Side-chain changes in a minibinder against an anti-anti-sigma factor

The starting design was a 63-residue minibinder that rested chiefly through its first two helices on an anti-anti-sigma factor from Nonomuraea solani, possibly represented by just one domain. All structures and binding outcomes described here were computed, and none was tested experimentally.

Target sequence: MYGRHPPLTDVTLVPHPLGLKVTGEIDYANRHVLAGALDQALQTGKQDLRLDLSGLTFIDVAGMRVIVAGAGRLPQGRRLILAPVSPQARRLLTLTGWRHASGLHMP

Starting design: MELIERLSPEKLEDFKEYLRLIKRHKKDPEELEFLLEQLARYANSDDEDFKEMYKVFKEEAKR

Backbone model:
Amino acid sequence: MYGRHPPLTDVTLVPHPLGLKVTGEIDYANRHVLAGALDQALQTGKQDLRLDLSGLTFIDVAGMRVIVAGAGRLPQGRRLILAPVSPQARRLLTLTGWRHASGLHMP
Amino acid sequence: MELIERLSPEKLEDFKEYLRLIKRHKKDPEELEFLLEQLARYANSDDEDFKEMYKVFKEEAKR
């Protein structure tokens, strides 16, 4: 195979509670899909935003930076809640130290 | 021209974060292996900057 194809992901808006369900794989090549969905969901309401990452089978540091950056732009009192988190995503968040990032909550 | 001077701002942040993590986990073989396995996806990237970044990351991991 010549060249690498972007990985496949699906990001779906969940209305109650407001959130996103993310499945598949995310890396530098397709992280814009998650970034766009996150921006749109944050504009939809002012409550905490829930990310269901249980179906996210792979994410790299470049992809996780999208989530961390989104959490860091939230006003005080509003949180980005990661629940549930896949094993690979949890390990990456622990390894990076980002599970404690500003605006991010992992119950 | 150095890789750092060629990188877009977004790629530069990716580069810096990966480099930080490799340096931080150098003496932790399981965590370092996890990072390098993740980065192996860059070895065959269409993006020449990411391929070059991968070479730098592997070399740093050996130091």

The binder's first helix ran past target Arg31, Val61 and Arg65 towards Leu95 and Thr96. Its second helix stretched from target Arg91 and Leu95, across Phe58 and Asp60, to Glu25, Asp27 and Tyr28. Each candidate carried one change and was compared with the parent, the best design up to that point.

As predicted for the first candidate, Y42F would leave binding about the same. Removing the hydroxyl from this second-helix tyrosine cost its hydrogen bond to target Asp60, but the ring still lay against target Tyr28. The ring therefore seemed the more useful part. The parent stood.

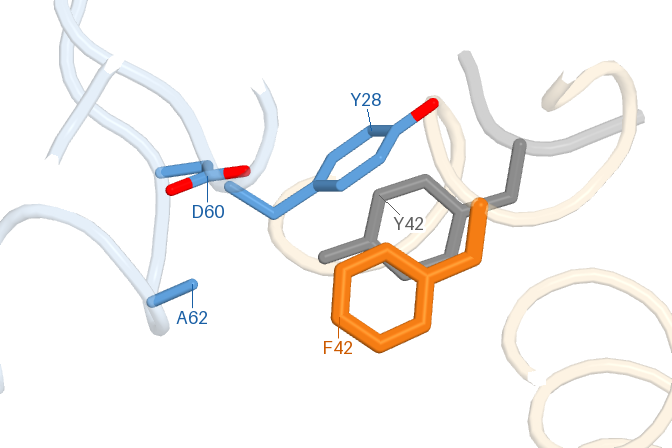
Y42F beside target Tyr28, Asp60 and Ala62, with the old side chain gray, the new one orange and target residues blue. Throughout, dashed lines are the polar contacts of just the one model drawn; a bond that most other predictions lack is treated as absent in the text.

The predicted consequence of R41Y was weaker binding. Binder Arg41, in the second helix, had formed salt bridges with target Glu25 and Asp27. Tyrosine kept the contact with target Phe58 and hydrogen-bonded to Asp27, but a neutral group was probably a poor substitute beside these acids.

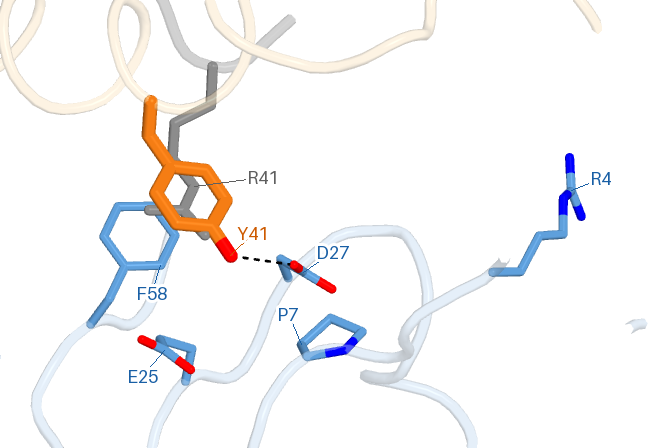
R41Y with target Glu25, Asp27 and Phe58.

The L35D variant was modelled to bind far worse. Binder Leu35 had packed against target Leu95 from the second helix. With aspartate the binder adopted a different pose, in which the new residue hydrogen-bonded to the backbone of target Val61 but lay near the like-charged Asp60. The original site apparently could not accommodate the charge.

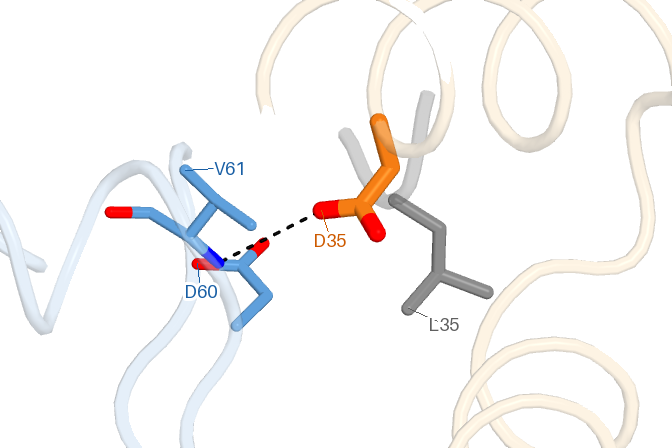
L35D with target Asp60 and Val61, the old binder laid onto the new pose.

Given E30Y, the candidate was expected to bind less well than the parent. This second-helix position kept its backbone hydrogen bond to target Arg91, so the local contacts did not explain the decline. Further away, binder Tyr42 and Ser45 lost their hydrogen bonds to the target.

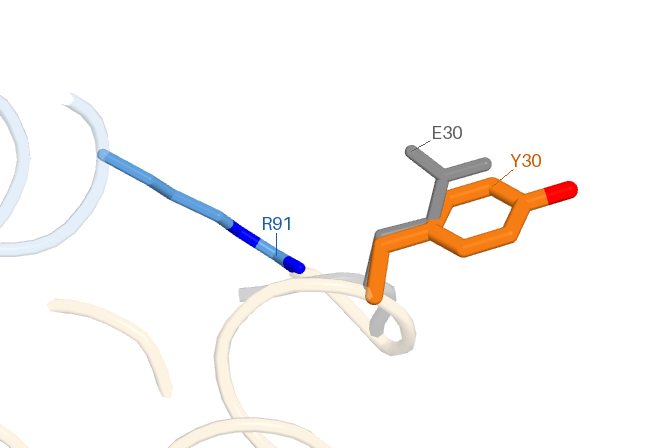
E30Y next to target Arg91.

For Q38V, the finding was that predicted binding held steady. Binder Gln38, midway along the second helix, had hydrogen-bonded to the backbone of target Val61. Valine could not do so but still packed on target Phe58 and Asp60, suggesting that a compact neutral residue sufficed. The parent was retained.

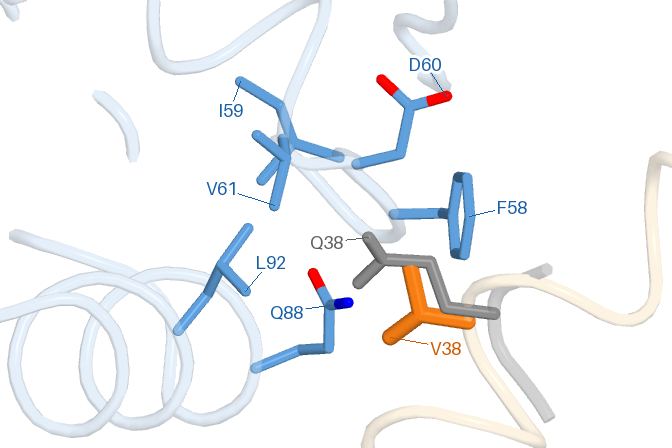
Q38V among target Phe58, Asp60 and Val61.

According to the prediction, D14E would weaken binding. In the first helix, binder Asp14 had bridged target Arg31 and Arg65 and touched Ala62. Glutamate, one methylene longer, lost these contacts and approached the negative target Asp60. Reach evidently mattered as well as charge.

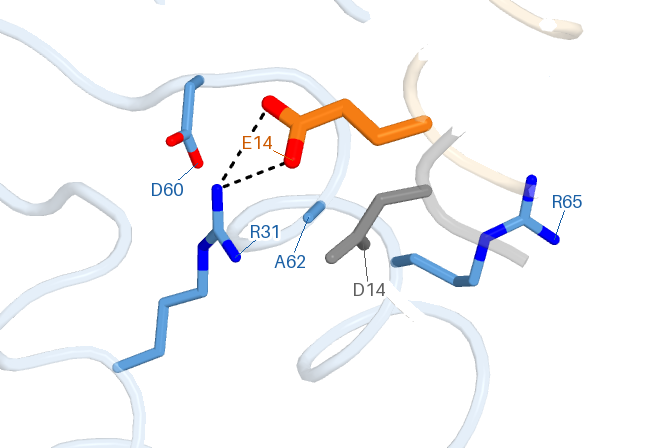
D14E with target Arg31, Asp60, Ala62 and Arg65.

Q38E resulted in much weaker computed binding. Unlike glutamine, glutamate has no side-chain amide to donate a hydrogen bond to the backbone of target Val61, and it only grazed Phe58 and Asp60. Since valine had given up that bond harmlessly, the likelier problem was a negative charge beside Asp60.

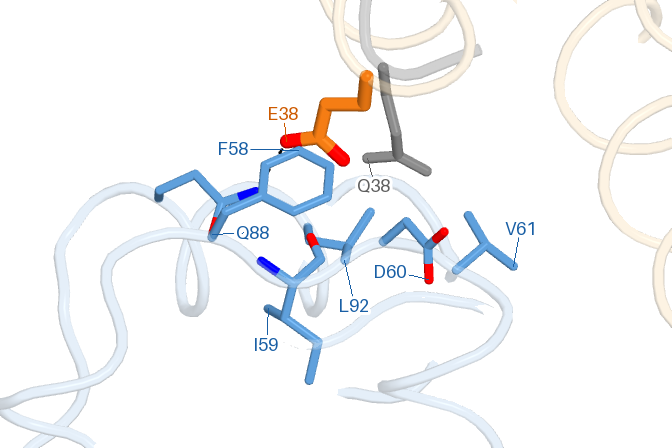
Q38E near target Phe58, Asp60 and Val61.

The E17V variant was predicted to bind about as well as the parent, which stayed in place. Binder Glu17, in the first helix, had leaned on target Arg65 and Trp98 without forming a salt bridge. Valine packed on target Val61 instead, in what looked like an even exchange.

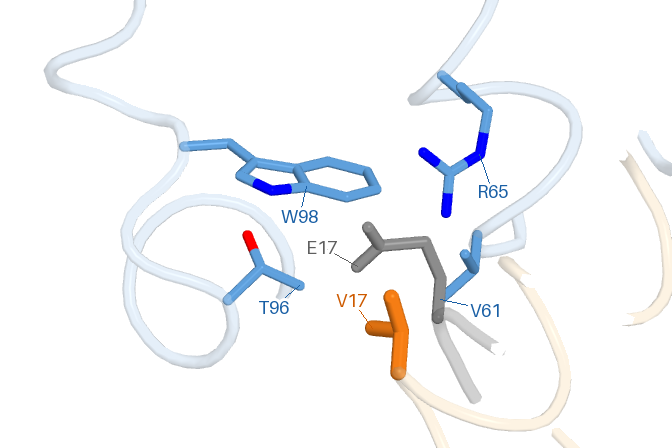
E17V with target Val61, Arg65 and Trp98.

With L35R, expected binding fell far short of the parent's. Arginine gave up the leucine's packing on target Leu95 and brought a positive charge close to target Arg91. Both charges had now fared badly here, which pointed to a need for a hydrophobic side chain.

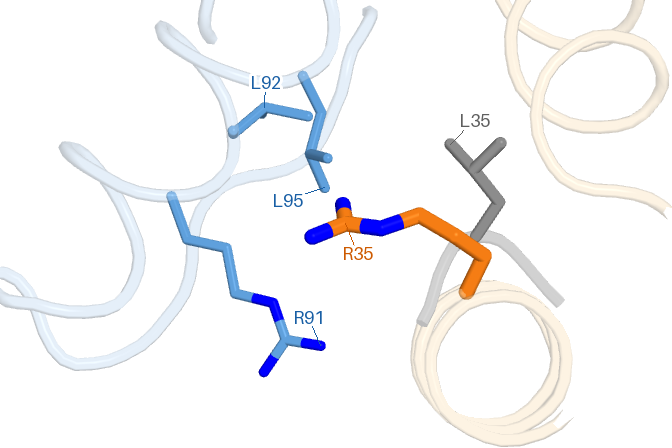
L35R beside target Arg91, Leu92 and Leu95.

The outcome for N44D was little change in predicted binding, and it was not adopted. Binder Asn44, at the end of the second helix, had only brushed target Gly3 and Arg4. Aspartate made no persistent contact, as befitted a peripheral position.

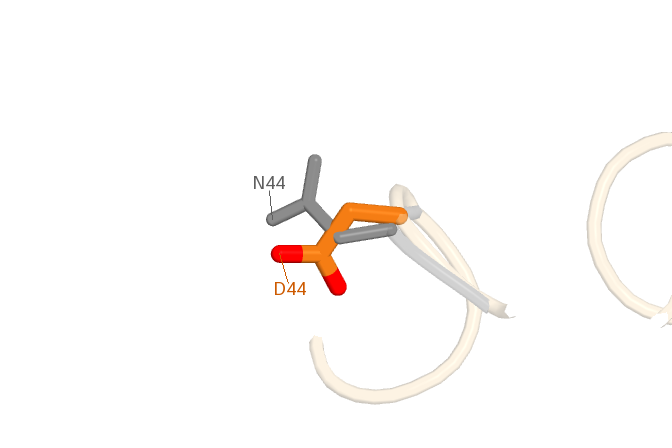
N44D, with no target residue close enough to be drawn.

On this prediction, F34E would make binding weaker. The ring of binder Phe34 had extended from the second helix over target Gln88, Arg91, Leu92 and Leu95. Glutamate still touched Arg91 and Leu95 and formed a salt bridge with the arginine, but binder Glu31 lost its own bridge to that residue. The exchange apparently did not repay the lost hydrophobic coverage.

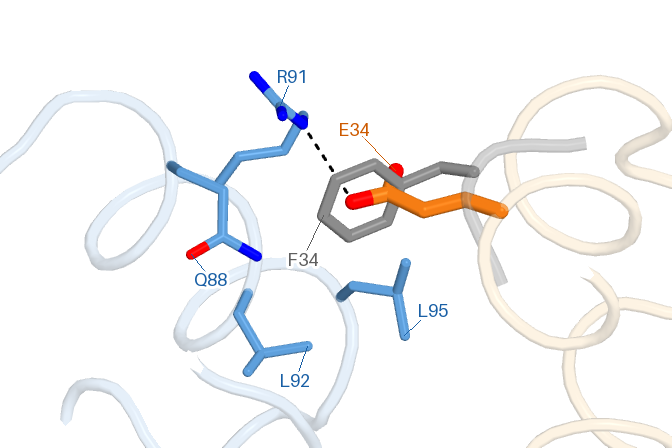
F34E against target Gln88, Arg91, Leu92 and Leu95.

The modelled effect of Y18H was preserved binding, leaving the parent unchanged. Binder Tyr18, in the first helix, had both packed on target Val61 and hydrogen-bonded to its backbone. Histidine kept only the packing, so the bond appeared dispensable.

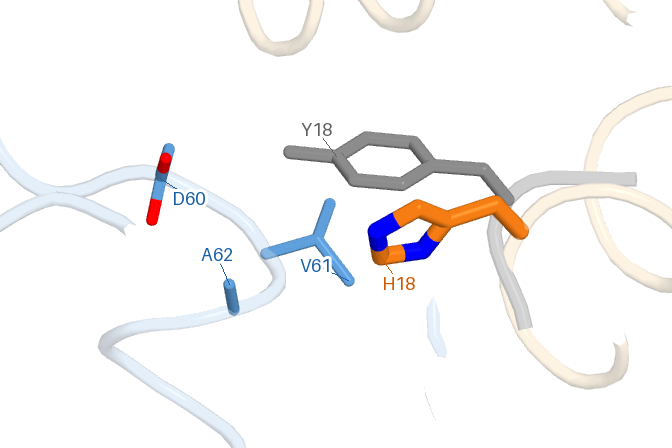
Y18H with target Asp60, Val61 and Ala62.

The Y18L variant was computed to bind the target far worse. Leucine scarcely reached target Val61, and neighbouring binder Leu21 lost its contact with that residue too. Taken with the histidine result, this suggested that a flat aromatic ring mattered more than hydrophobicity alone.

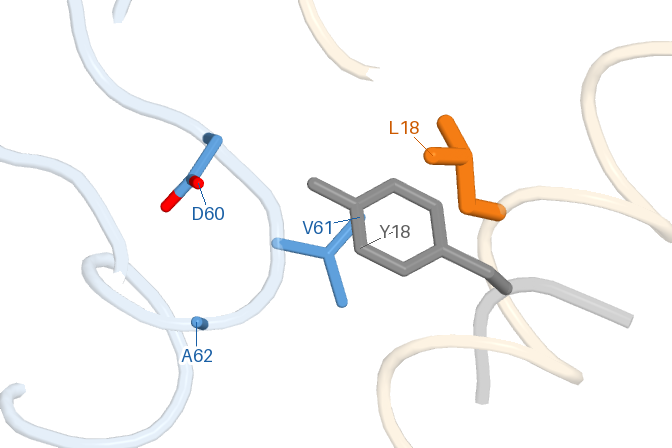
Y18L with target Asp60, Val61 and Ala62.

Given S45Q, the candidate was expected to trail the parent in binding. From the loop after the second helix, binder Ser45 had hydrogen-bonded to target Tyr28. The longer glutamine lost this bond and merely skimmed target Asp27, while binder Gln38 lost its bond to the Val61 backbone. A short side chain probably fitted this edge better.

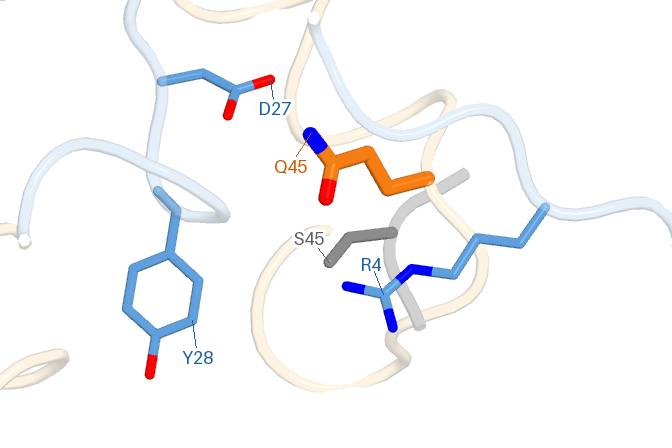
S45Q near target Arg4, Asp27 and Tyr28.

For E31F, the result was a sharp deterioration in predicted binding. Binder Glu31, early in the second helix, had paired with target Arg91 while resting on Leu95. Phenylalanine packed on target Leu95 and Thr96, and binder Glu30 took over the salt bridge. Several first-helix contacts disappeared, however, hinting that the bulky ring disturbed the wider fit.

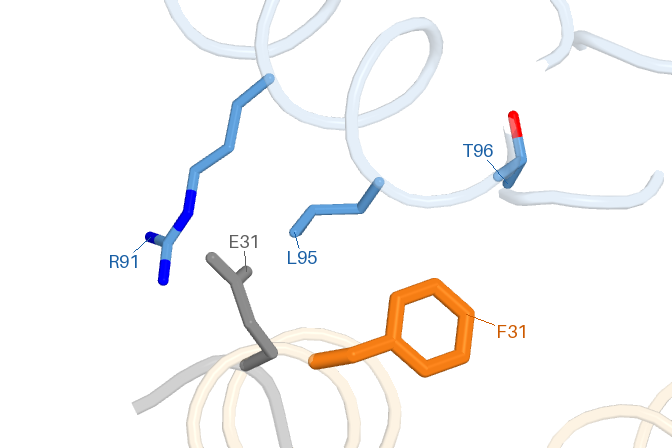
E31F with target Arg91, Leu95 and Thr96.

In the model, R41E would make binding much weaker. Reversing the charge removed the salt bridges to target Glu25 and Asp27 and the packing on Phe58, leaving glutamate facing Asp27. Repulsion plausibly explained why this cost more than neutral tyrosine had.

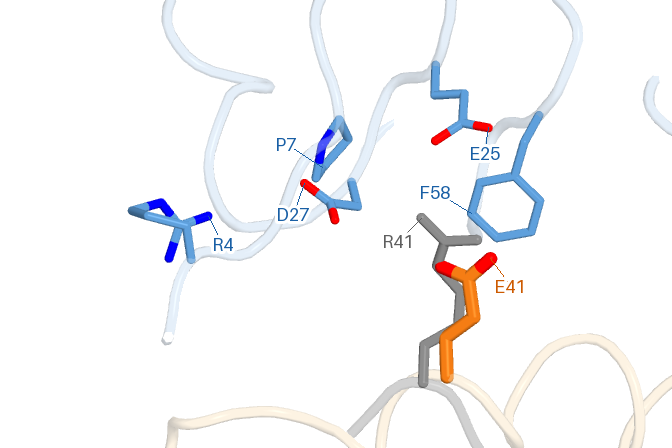
R41E with target Glu25, Asp27 and Phe58.

The predicted consequence of E17D was stronger binding, and this candidate became the parent. Where glutamate had merely packed on target Arg65, the shorter aspartate formed a salt bridge, still touching target Trp98. Binder Glu13 also paired with Arg65, whereas binder Asp14 ceased to. This rearrangement of acids around the arginine was the probable source of the gain.

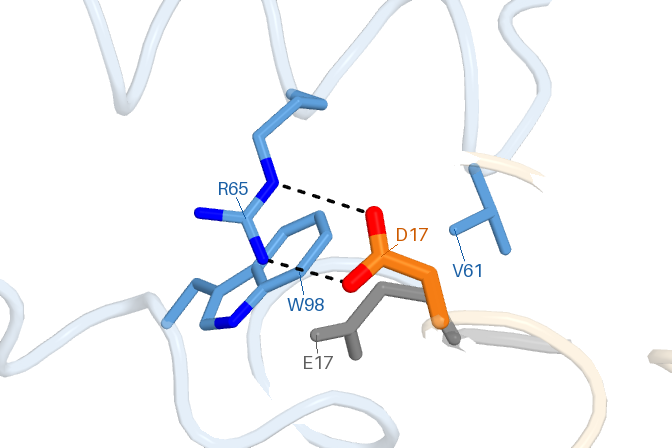
E17D with target Val61, Arg65 and Trp98.

The Q38N variant, built on E17D, was predicted to bind better still and became the parent in turn. Asparagine gave up glutamine's packing on target Phe58 but stayed against Asp60, and it hydrogen-bonded to the backbone of target Ile59 as well as Val61. The shorter amide seemed better placed for this stretch of main chain, and it brought no charge.

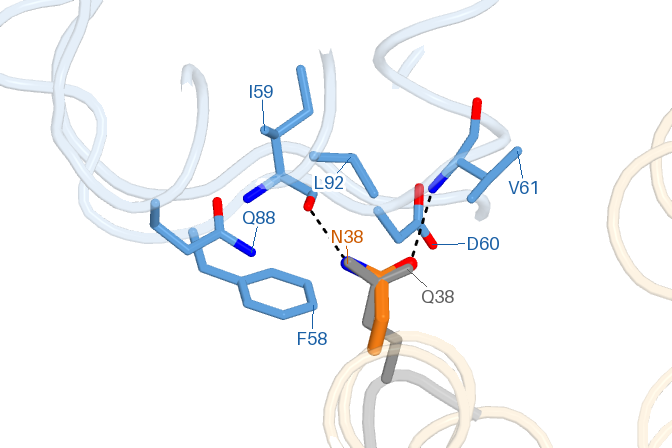
Q38N among target Phe58, Ile59, Asp60 and Val61.

With R63K, binding was expected to fall below that of the new parent. Neither arginine nor lysine at the binder's C-terminus made lasting contact with the target, so the contacts offered no explanation. The change was not kept.

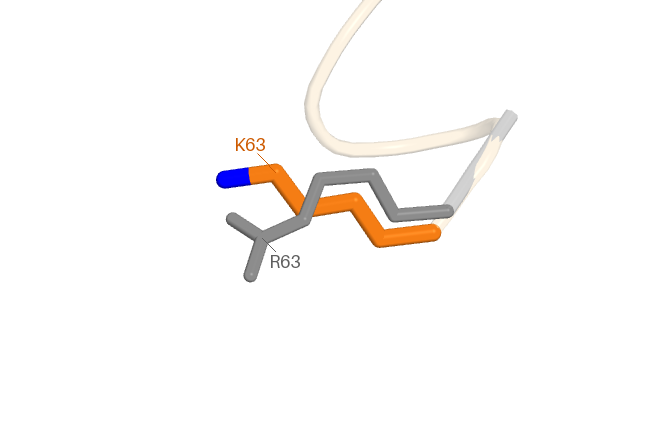
R63K, with no target residue close enough to be drawn.

The best design overall thus carried E17D and Q38N. Its interface was modelled with confidence, and its predicted binding was far better than that of the starting design.

Final design: MELIERLSPEKLEDFKDYLRLIKRHKKDPEELEFLLENLARYANSDDEDFKEMYKVFKEEAKR

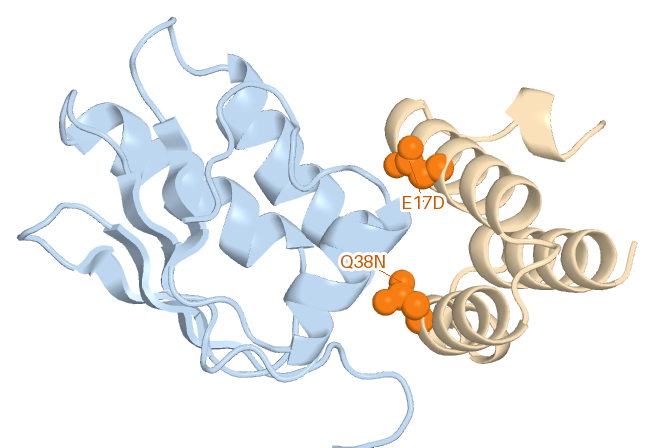
The final complex, target pale blue and binder pale orange, with the changed side chains at positions 17 and 38 as orange spheres.

For this target, the predictions favored a hydrophobic centre flanked by well-placed charges. The centre called for an aromatic ring at binder position 18 against target Val61, with Phe34 and Leu35 of the binder towards the target's Leu92 and Leu95 patch. Around it, the preferred binder residues were aspartates at 14 and 17 for target Arg31 and Arg65, glutamate at 31 for Arg91, and arginine at 41 for Glu25 and Asp27. Position 38 did best with a short neutral amide able to bond to the target backbone at Ile59 and Val61. Target Tyr28 was well served by a ring at binder position 42 and serine at 45.

The predictions argued against charges at binder positions 34 and 35, acids at 38 or 41, leucine at 18, a bulky ring at 31, and longer side chains at 14 or 45. Bringing a negative charge towards target Asp60 repeatedly went with poorer predicted binding, and even where the chemistry matched, a single methylene could decide the fit.